# Minibinder mutations against a DUF4160 domain-containing protein

The target was a DUF4160 domain-containing protein from Bacteroidota.

Target sequence: MAPLLENKNGVRIEIYGREHLPVHIHAKYGEYEALVNIRTGEVFEGSLPSKKLRIVQDWLDEGNRRELIEKNFYELNPRLALKEVEPEVEQDETKENDN

Starting binder sequence: NEEEKKEKEFARKLKELKKELEKALKNGWKIKKMKFSVEKLKSGENFITVTIIFQDKDGDEITLAVSYIGSFEEAYEVVKREAKKEVERLKKLQ

Backbone model:
Amino acid sequence: MAPLLENKNGVRIEIYGREHLPVHIHAKYGEYEALVNIRTGEVFEGSLPSKKLRIVQDWLDEGNRRELIEKNFYELNPRLALKEVEPEVEQDETKENDN
Amino acid sequence: NEEEKKEKEFARKLKELKKELEKALKNGWKIKKMKFSVEKLKSGENFITVTIIFQDKDGDEITLAVSYIGSFEEAYEVVKREAKKEVERLKKLQ
């Protein structure tokens, strides 16, 4: 996947590999950059003019885009799908050595 | 309970920070809204997000969000640092 997903009214919407949770996109406008949660549409890191944030949120709300973008996020960040699974508690396999 | 006491202290410190930031913003910016949320992760840690909406004299808004996974005390320090950086950025826009 290319990093640029959309350019709407000067807002660049990008998705990257080597990211972290929660699932997110990058919204860039001029010198502003914000991480927008794909599932909620909320900014959780960075800053963006509020009118540009609304453009990103409207874009995410079109059709089934949130679902498609989340799939793309995990395609670019496959190790994070393992982290979404409940963290493994240390195993109770007291037994590997009992054979 | 201890978690509620720490959250209340965090809220109090954010109110103090808001006043400090507003003093620094004398040049036509104000803080329209400042809120926070806390979500408990499976690890037991808090995922803390603070959102600040700045508004200029023309009504145009900038949303800043800062998130942190960990203690309220650590989150406050990160929020203070990032909010002050944004205030300095906004001052240069004038």

All structures and binding changes described here were computational predictions, not experimental observations.

## Glu39→Ser

When Glu39→Ser was introduced into the starting design, predicted binding improved. In the binder's first strand, Glu39 had made no steady contact with the target. Serine packed against target Val89 and hydrogen-bonded to target Asp92. These belong to the target's acidic C-terminal tail, which plausibly accommodated a small hydroxyl better than another negative charge. This candidate became the reference, the design against which further mutations were compared.

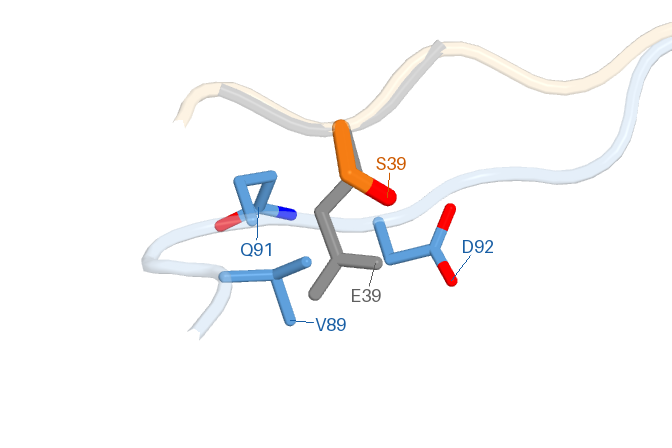
Glu39→Ser near target Val89, Gln91 and Asp92, with the old binder overlaid on the new pose, the old side chain gray, the new one orange and target residues blue. Here and below, any dashes link polar atoms that lie close in one sampled model; the discussion ignores those that don't recur across predictions.

## Lys33→Arg

Under Lys33→Arg, computed affinity held steady. Lys33, also in the first strand, had packed against target Glu96 and formed a salt bridge with it. Arginine kept the charge but only grazed target Asp98, and binder Ser39 lost its hydrogen bond to target Asp92. Neither bond appeared essential. The reference kept Lys33.

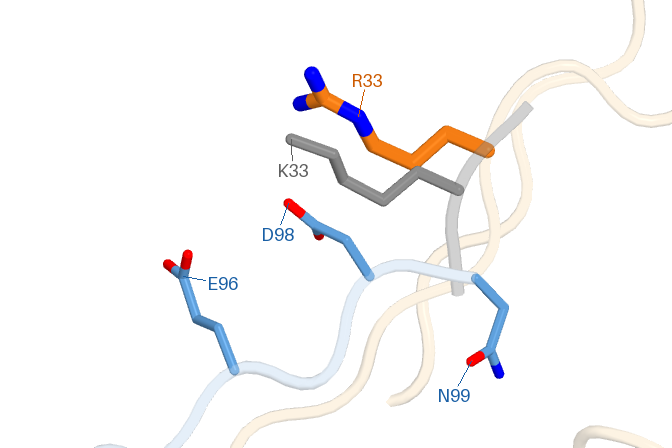
Lys33→Arg with target Glu96, Asp98 and Asn99.

## Glu61→Gln

Following Glu61→Gln, the complex was predicted to be about equally stable. Both residues, in the binder's third strand, made a backbone-to-backbone hydrogen bond with target Ser50, an interaction that needs no side-chain charge. Binder Lys35 and Phe36 lost contacts with target Glu96 and Lys95, respectively, at no evident cost. The mutation was not kept.

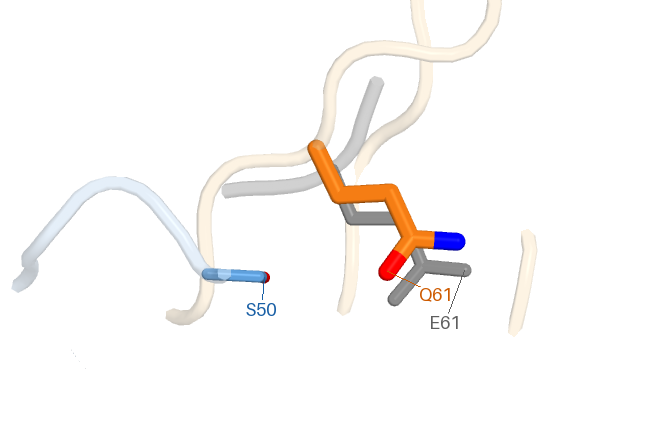
Glu61→Gln beside target Ser50.

## Lys15→Ala

Against the reference, Lys15→Ala likely tied on predicted binding. From the binder's first helix, lysine had only brushed target Asn97, and alanine was similarly loose against target Asn99. The long, charged side chain seemed to contribute little at this edge of the interface. Lys15 stayed.

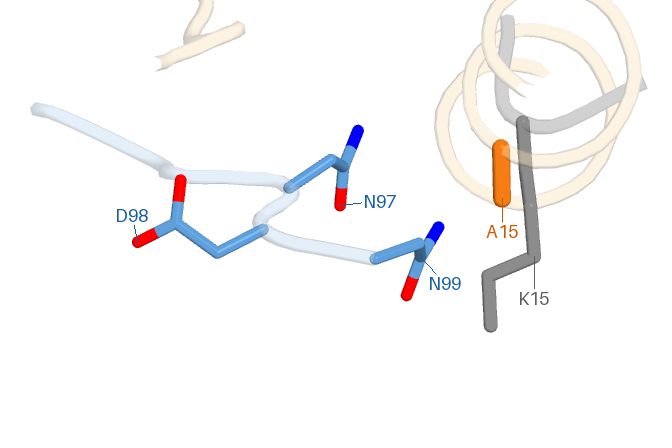
Lys15→Ala near target Asn97, Asp98 and Asn99.

## Lys32→Met and Ala65→Gly

Checked together in silico, Lys32→Met and Ala65→Gly looked like an upgrade. Position 32, in the first strand, had no steady target contact with either side chain. In the third strand, glycine kept the backbone hydrogen bond to target Gly46 but gave up alanine's packing against target Val43 and Phe44. Binder Lys35 also stopped packing against target Glu96, and binder Ser67 lost a backbone hydrogen bond to target Glu45.

These losses did not explain the gain. Removing the methyl group might have eased the fit between strands, but neither mutation was tested alone, so neither could take the credit. Both entered the reference.

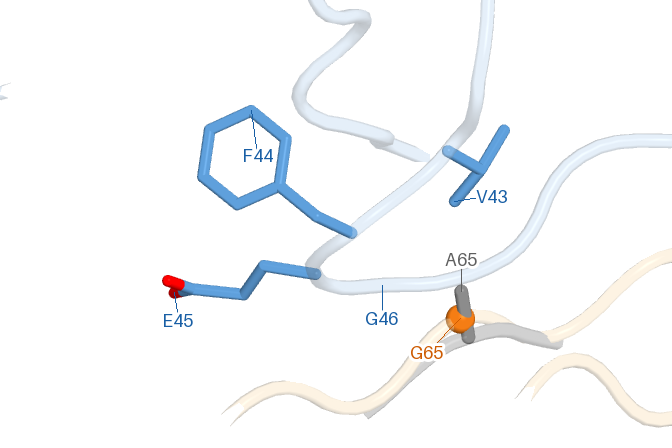
Ala65→Gly facing target Val43, Phe44, Glu45 and Gly46.

## Ser37→Lys and Asp60→Glu

With Ser37→Lys and Asp60→Glu introduced into the reference, modelled binding held steady. Ser37, in the first strand, had lightly touched target Glu42 and Thr94, whereas lysine packed against target Glu42 and Glu96 and formed salt bridges with both. In the third strand, the longer Glu60 turned a marginal contact with target Lys51 into a salt bridge. Exposed charge pairs often gain little over their interactions with water, which may explain the tie. Neither mutation was kept.

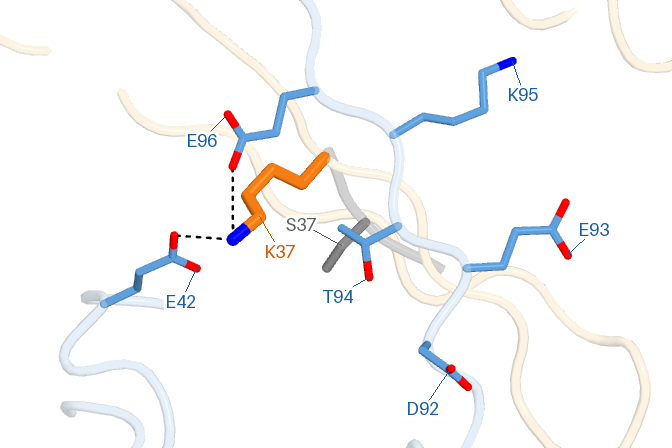
Ser37→Lys with target Glu42 and the stretch from Asp92 to Glu96.

## Thr49→His

Under Thr49→His, predicted affinity was about the same. Threonine, in the binder's second strand, had packed against target Glu42 and Phe44. Histidine preserved that packing and added a hydrogen bond to the backbone of target Val43. The site evidently had room for a polar ring but offered no clear reward for it. Thr49 was retained.

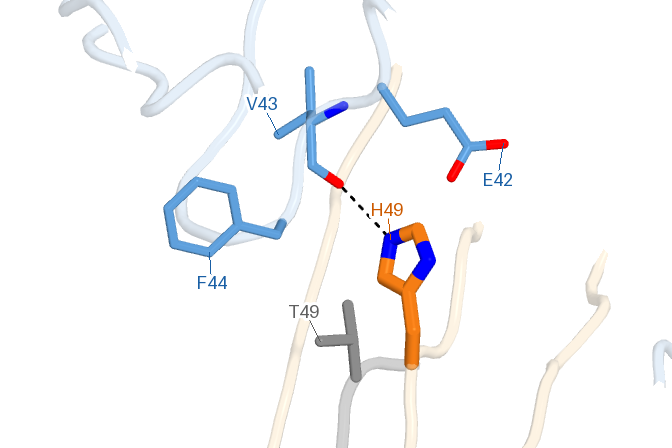
Thr49→His against target Glu42, Val43 and Phe44.

## Lys15→Val

Following Lys15→Val, the computed stability of the complex was essentially unchanged. Valine skimmed target Asn97 and Asn99, where lysine had skimmed Asn97. Together with the alanine candidate, this suggested that the helix position was tolerant of both size and charge. The reference again kept Lys15.

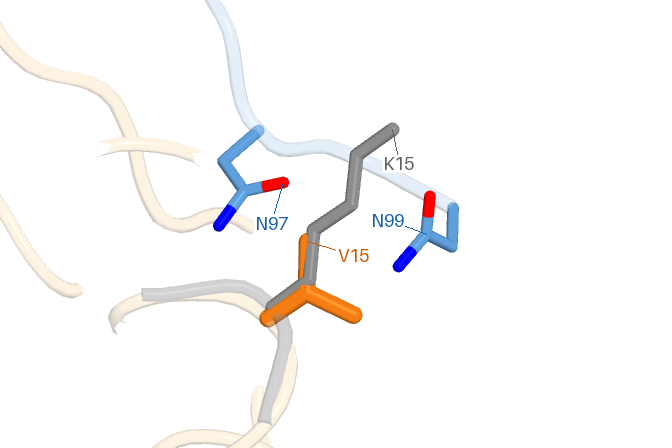
Lys15→Val near target Asn97 and Asn99.

## Phe47→Arg

Against the reference, Phe47→Arg likely won on predicted binding. Phenylalanine, in the second strand, had packed against Pro22 in a target loop. Arginine maintained that contact and also formed a salt bridge with target Glu86. Its long side chain probably suited a site where a nonpolar proline lay near the acidic tail, providing a packing surface and a complementary charge together. Arg47 was carried forward.

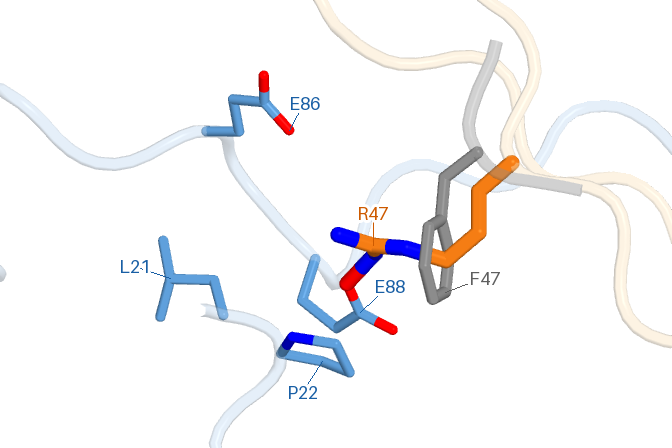
Phe47→Arg among target Leu21, Pro22, Glu86 and Glu88.

## Leu64→His

In silico, Leu64→His looked like a binding upgrade. Leucine, in the third strand, had simply packed against target Ser47. Histidine hydrogen-bonded to that serine and to the backbone of target Gly46, so its ring nitrogens appeared to suit this polar strand edge.

Other contacts formed along the binder's first strand: Ser37 hydrogen-bonded to target Glu42, Lys40 paired its backbone with that of target Gln91, and Leu41 packed against target Glu88. These may have shared in the gain. His64 joined the reference.

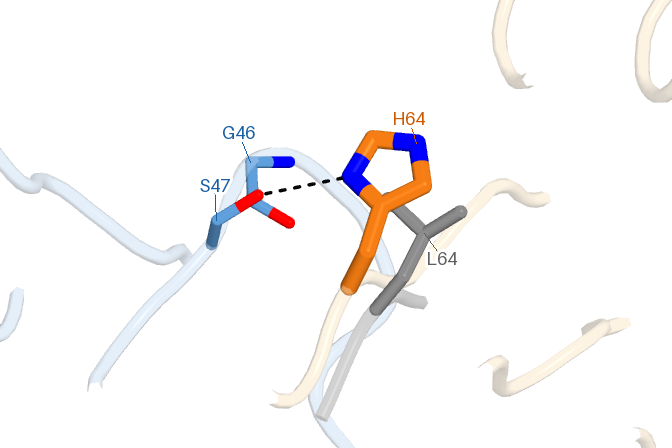
Leu64→His beside target Gly46 and Ser47.

## Ile53→Thr

When Ile53→Thr was introduced, predicted binding stayed level. Both side chains, in the second strand, made only glancing contact with target Ser50, and the new hydroxyl found no partner on the target. In the binder's third strand, Glu61 lost a backbone hydrogen bond to target Ser50, while Ile62 and Thr63 lost packing against target Pro49 and Val43, respectively. Ile53 remained.

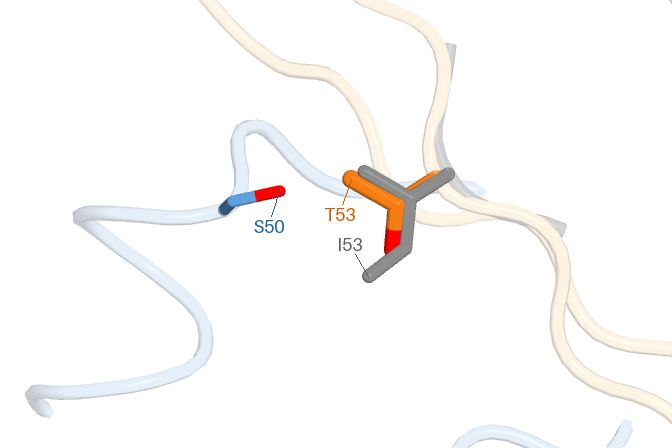
Ile53→Thr near target Ser50.

## Gly65→Asn

Under Gly65→Asn, predicted affinity fell sharply. Glycine had made a backbone hydrogen bond with target Gly46. With asparagine, the binder could not be placed on the target with confidence, so no new contacts could be assigned. Since both alanine and glycine had been accommodated here, the likely problem was a larger, polar side chain crowding the paired strands near target Val43 and Phe44. The reference kept Gly65.

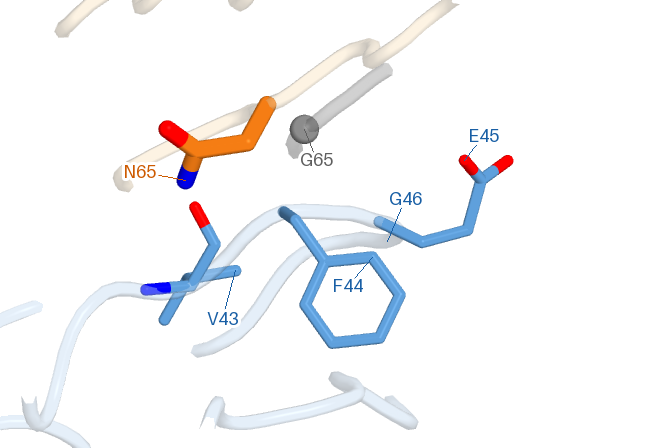
Gly65→Asn with target Val43, Phe44, Glu45 and Gly46.

## Ile62→Thr

Following Ile62→Thr, the modelled complex was about as stable as before. Isoleucine, in the third strand, had packed against target Tyr32 and Pro49, while the smaller threonine held only Tyr32. Binder His64 also lost its hydrogen bond to target Ser47. In possible compensation, binder Arg89 hydrogen-bonded to that serine and to the backbone of target Glu31, and binder Leu93 packed against Glu31. The mutation was not adopted.

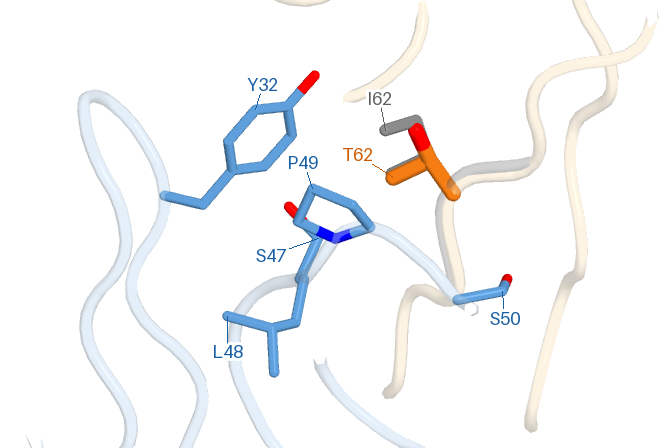
Ile62→Thr with target Tyr32, Ser47, Leu48, Pro49 and Ser50.

## His64→Lys

Against the reference, His64→Lys likely lost on predicted binding. Lysine packed against target Ser47, as leucine once had, but made neither of histidine's hydrogen bonds to target Gly46 and Ser47. The pose also shifted. In the binder's first helix, Glu7 lost its hydrogen bond to target Asn97, Ala11 lost its backbone bond to target Asn99, and Lys15 moved its packing from Asn99 to Asn97. Binder Arg89 gained a hydrogen bond to target Ser47, which apparently did not make up the difference.

The three residues tried at position 64 suggested that well-placed hydrogen-bonding groups mattered more than polarity alone. His64 stayed.

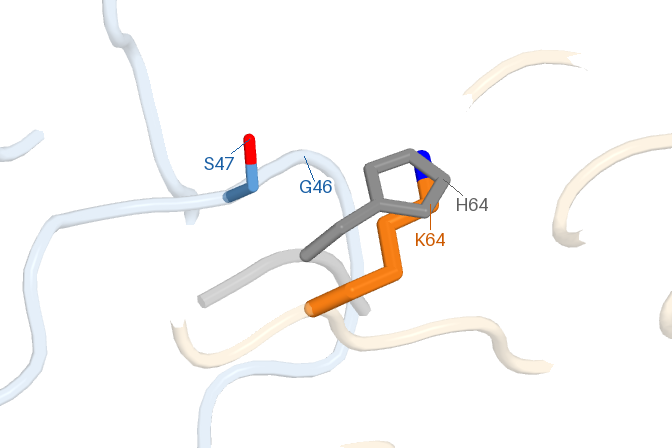
His64→Lys beside target Gly46 and Ser47.

## Leu93→Ile

Checked in silico, Leu93→Ile looked like a wash. At the end of the binder's second helix, leucine had grazed target Glu31 and Tyr32, and isoleucine grazed only Tyr32. Binder Lys42 stopped packing against target Pro87. Side-chain branching seemed to matter little at so peripheral a position, and Leu93 was retained.

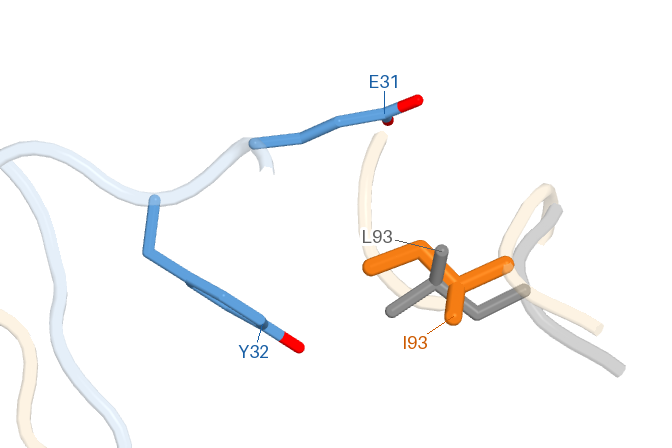
Leu93→Ile near target Glu31 and Tyr32.

## Leu14→Met

When Leu14→Met was introduced into the reference, computed binding held steady. Leucine, in the first helix, had made only faint contact with Asn99, the target's terminal residue, and the more flexible methionine did the same. Exchanging one nonpolar side chain for another created no new interaction, and Leu14 was kept.

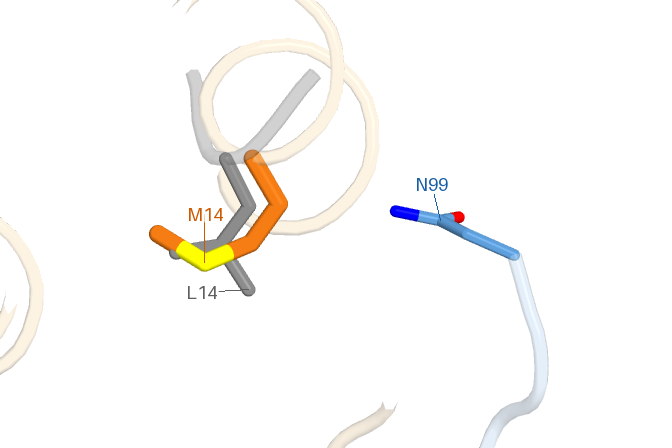
Leu14→Met near target Asn99.

## Phe36→Ser and Val66→Phe

Under Phe36→Ser and Val66→Phe together, predicted affinity changed little. Phe36, in the first strand, had packed against target Asn97 and shared a backbone hydrogen bond with it, whereas serine made no steady contact. In the third strand, Val66 had brushed target Val43 and Phe44, and phenylalanine merely extended that light contact to Glu45.

Binder Ala11 and Lys15 lost contacts with target Asn99, and binder Ser39 lost a hydrogen bond to target Thr94. Meanwhile, binder Lys40 gained packing against target Gln91, and binder His64 against target Gly46 and Ser47. Gains and losses may have cancelled, but the two mutations' effects could not be separated. Neither was kept.

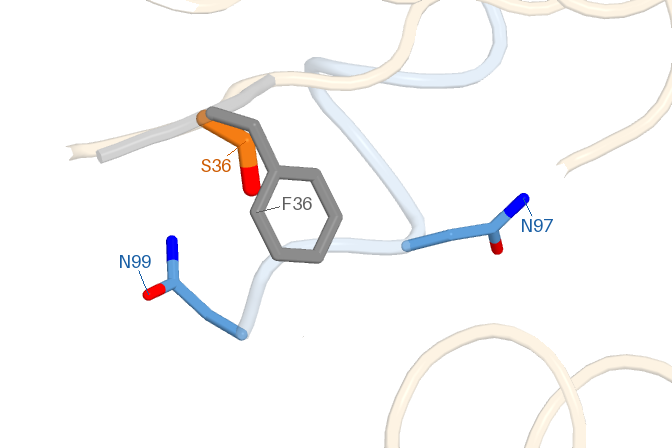
Phe36→Ser with target Asn97 and Asn99.

## The resulting design

The best design overall carried Lys32→Met, Glu39→Ser, Phe47→Arg, Leu64→His and Ala65→Gly. It was predicted to bind far better than the starting design, and its interface was modelled with confidence.

Final binder sequence: NEEEKKEKEFARKLKELKKELEKALKNGWKIMKMKFSVSKLKSGENRITVTIIFQDKDGDEITHGVSYIGSFEEAYEVVKREAKKEVERLKKLQ

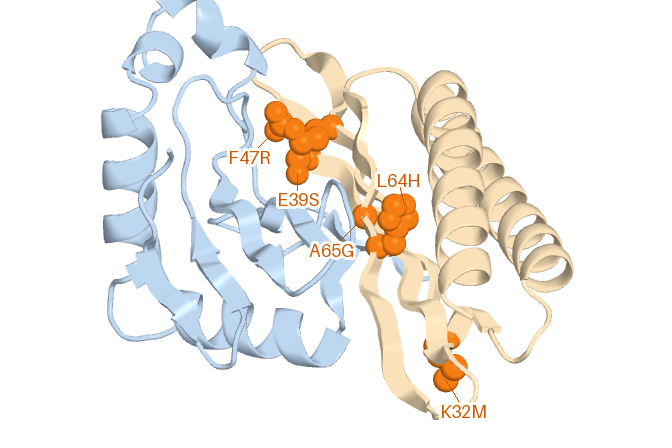
The whole final complex, with the target pale blue, the binder pale orange and the side chains that differ from the start shown as orange spheres.

## What the predictions favored for this target

The modelled interface rested on two stretches of backbone pairing. In the first, binder Glu61, Thr63, Gly65 and Ser67 bonded to target Ser50, Leu48, Gly46 and Phe44, respectively, with binder Thr49, Ile62 and Arg89 adding packing against target Phe44 or Tyr32. Here the predictions favored a very small residue at position 65, although glycine's advantage over alanine was never isolated. At position 64 they favored histidine, able to hydrogen-bond along target Gly46 and Ser47.

In the second stretch, binder residues 34 to 43 ran along the target's acidic tail from Asn99 to Pro87. The predictions favored a small, neutral hydroxyl at position 39 and a long, positive side chain at position 47 that could also pack against target Pro22. Their partners in the tail varied between models: in the final complex, Ser39 bonded to target Glu90 and Thr94, and Arg47 formed its salt bridge with Glu90. Suiting the tail's overall charge therefore seemed more important than any particular pairing.

The predictions argued against asparagine, and by inference other bulky residues, at binder position 65, against lysine or leucine in place of His64, and against glutamate at 39. Added salt bridges at 37 and 60, tested together, brought no clear benefit, nor did the substitutions at the lightly contacting positions 14, 15, 53 and 93.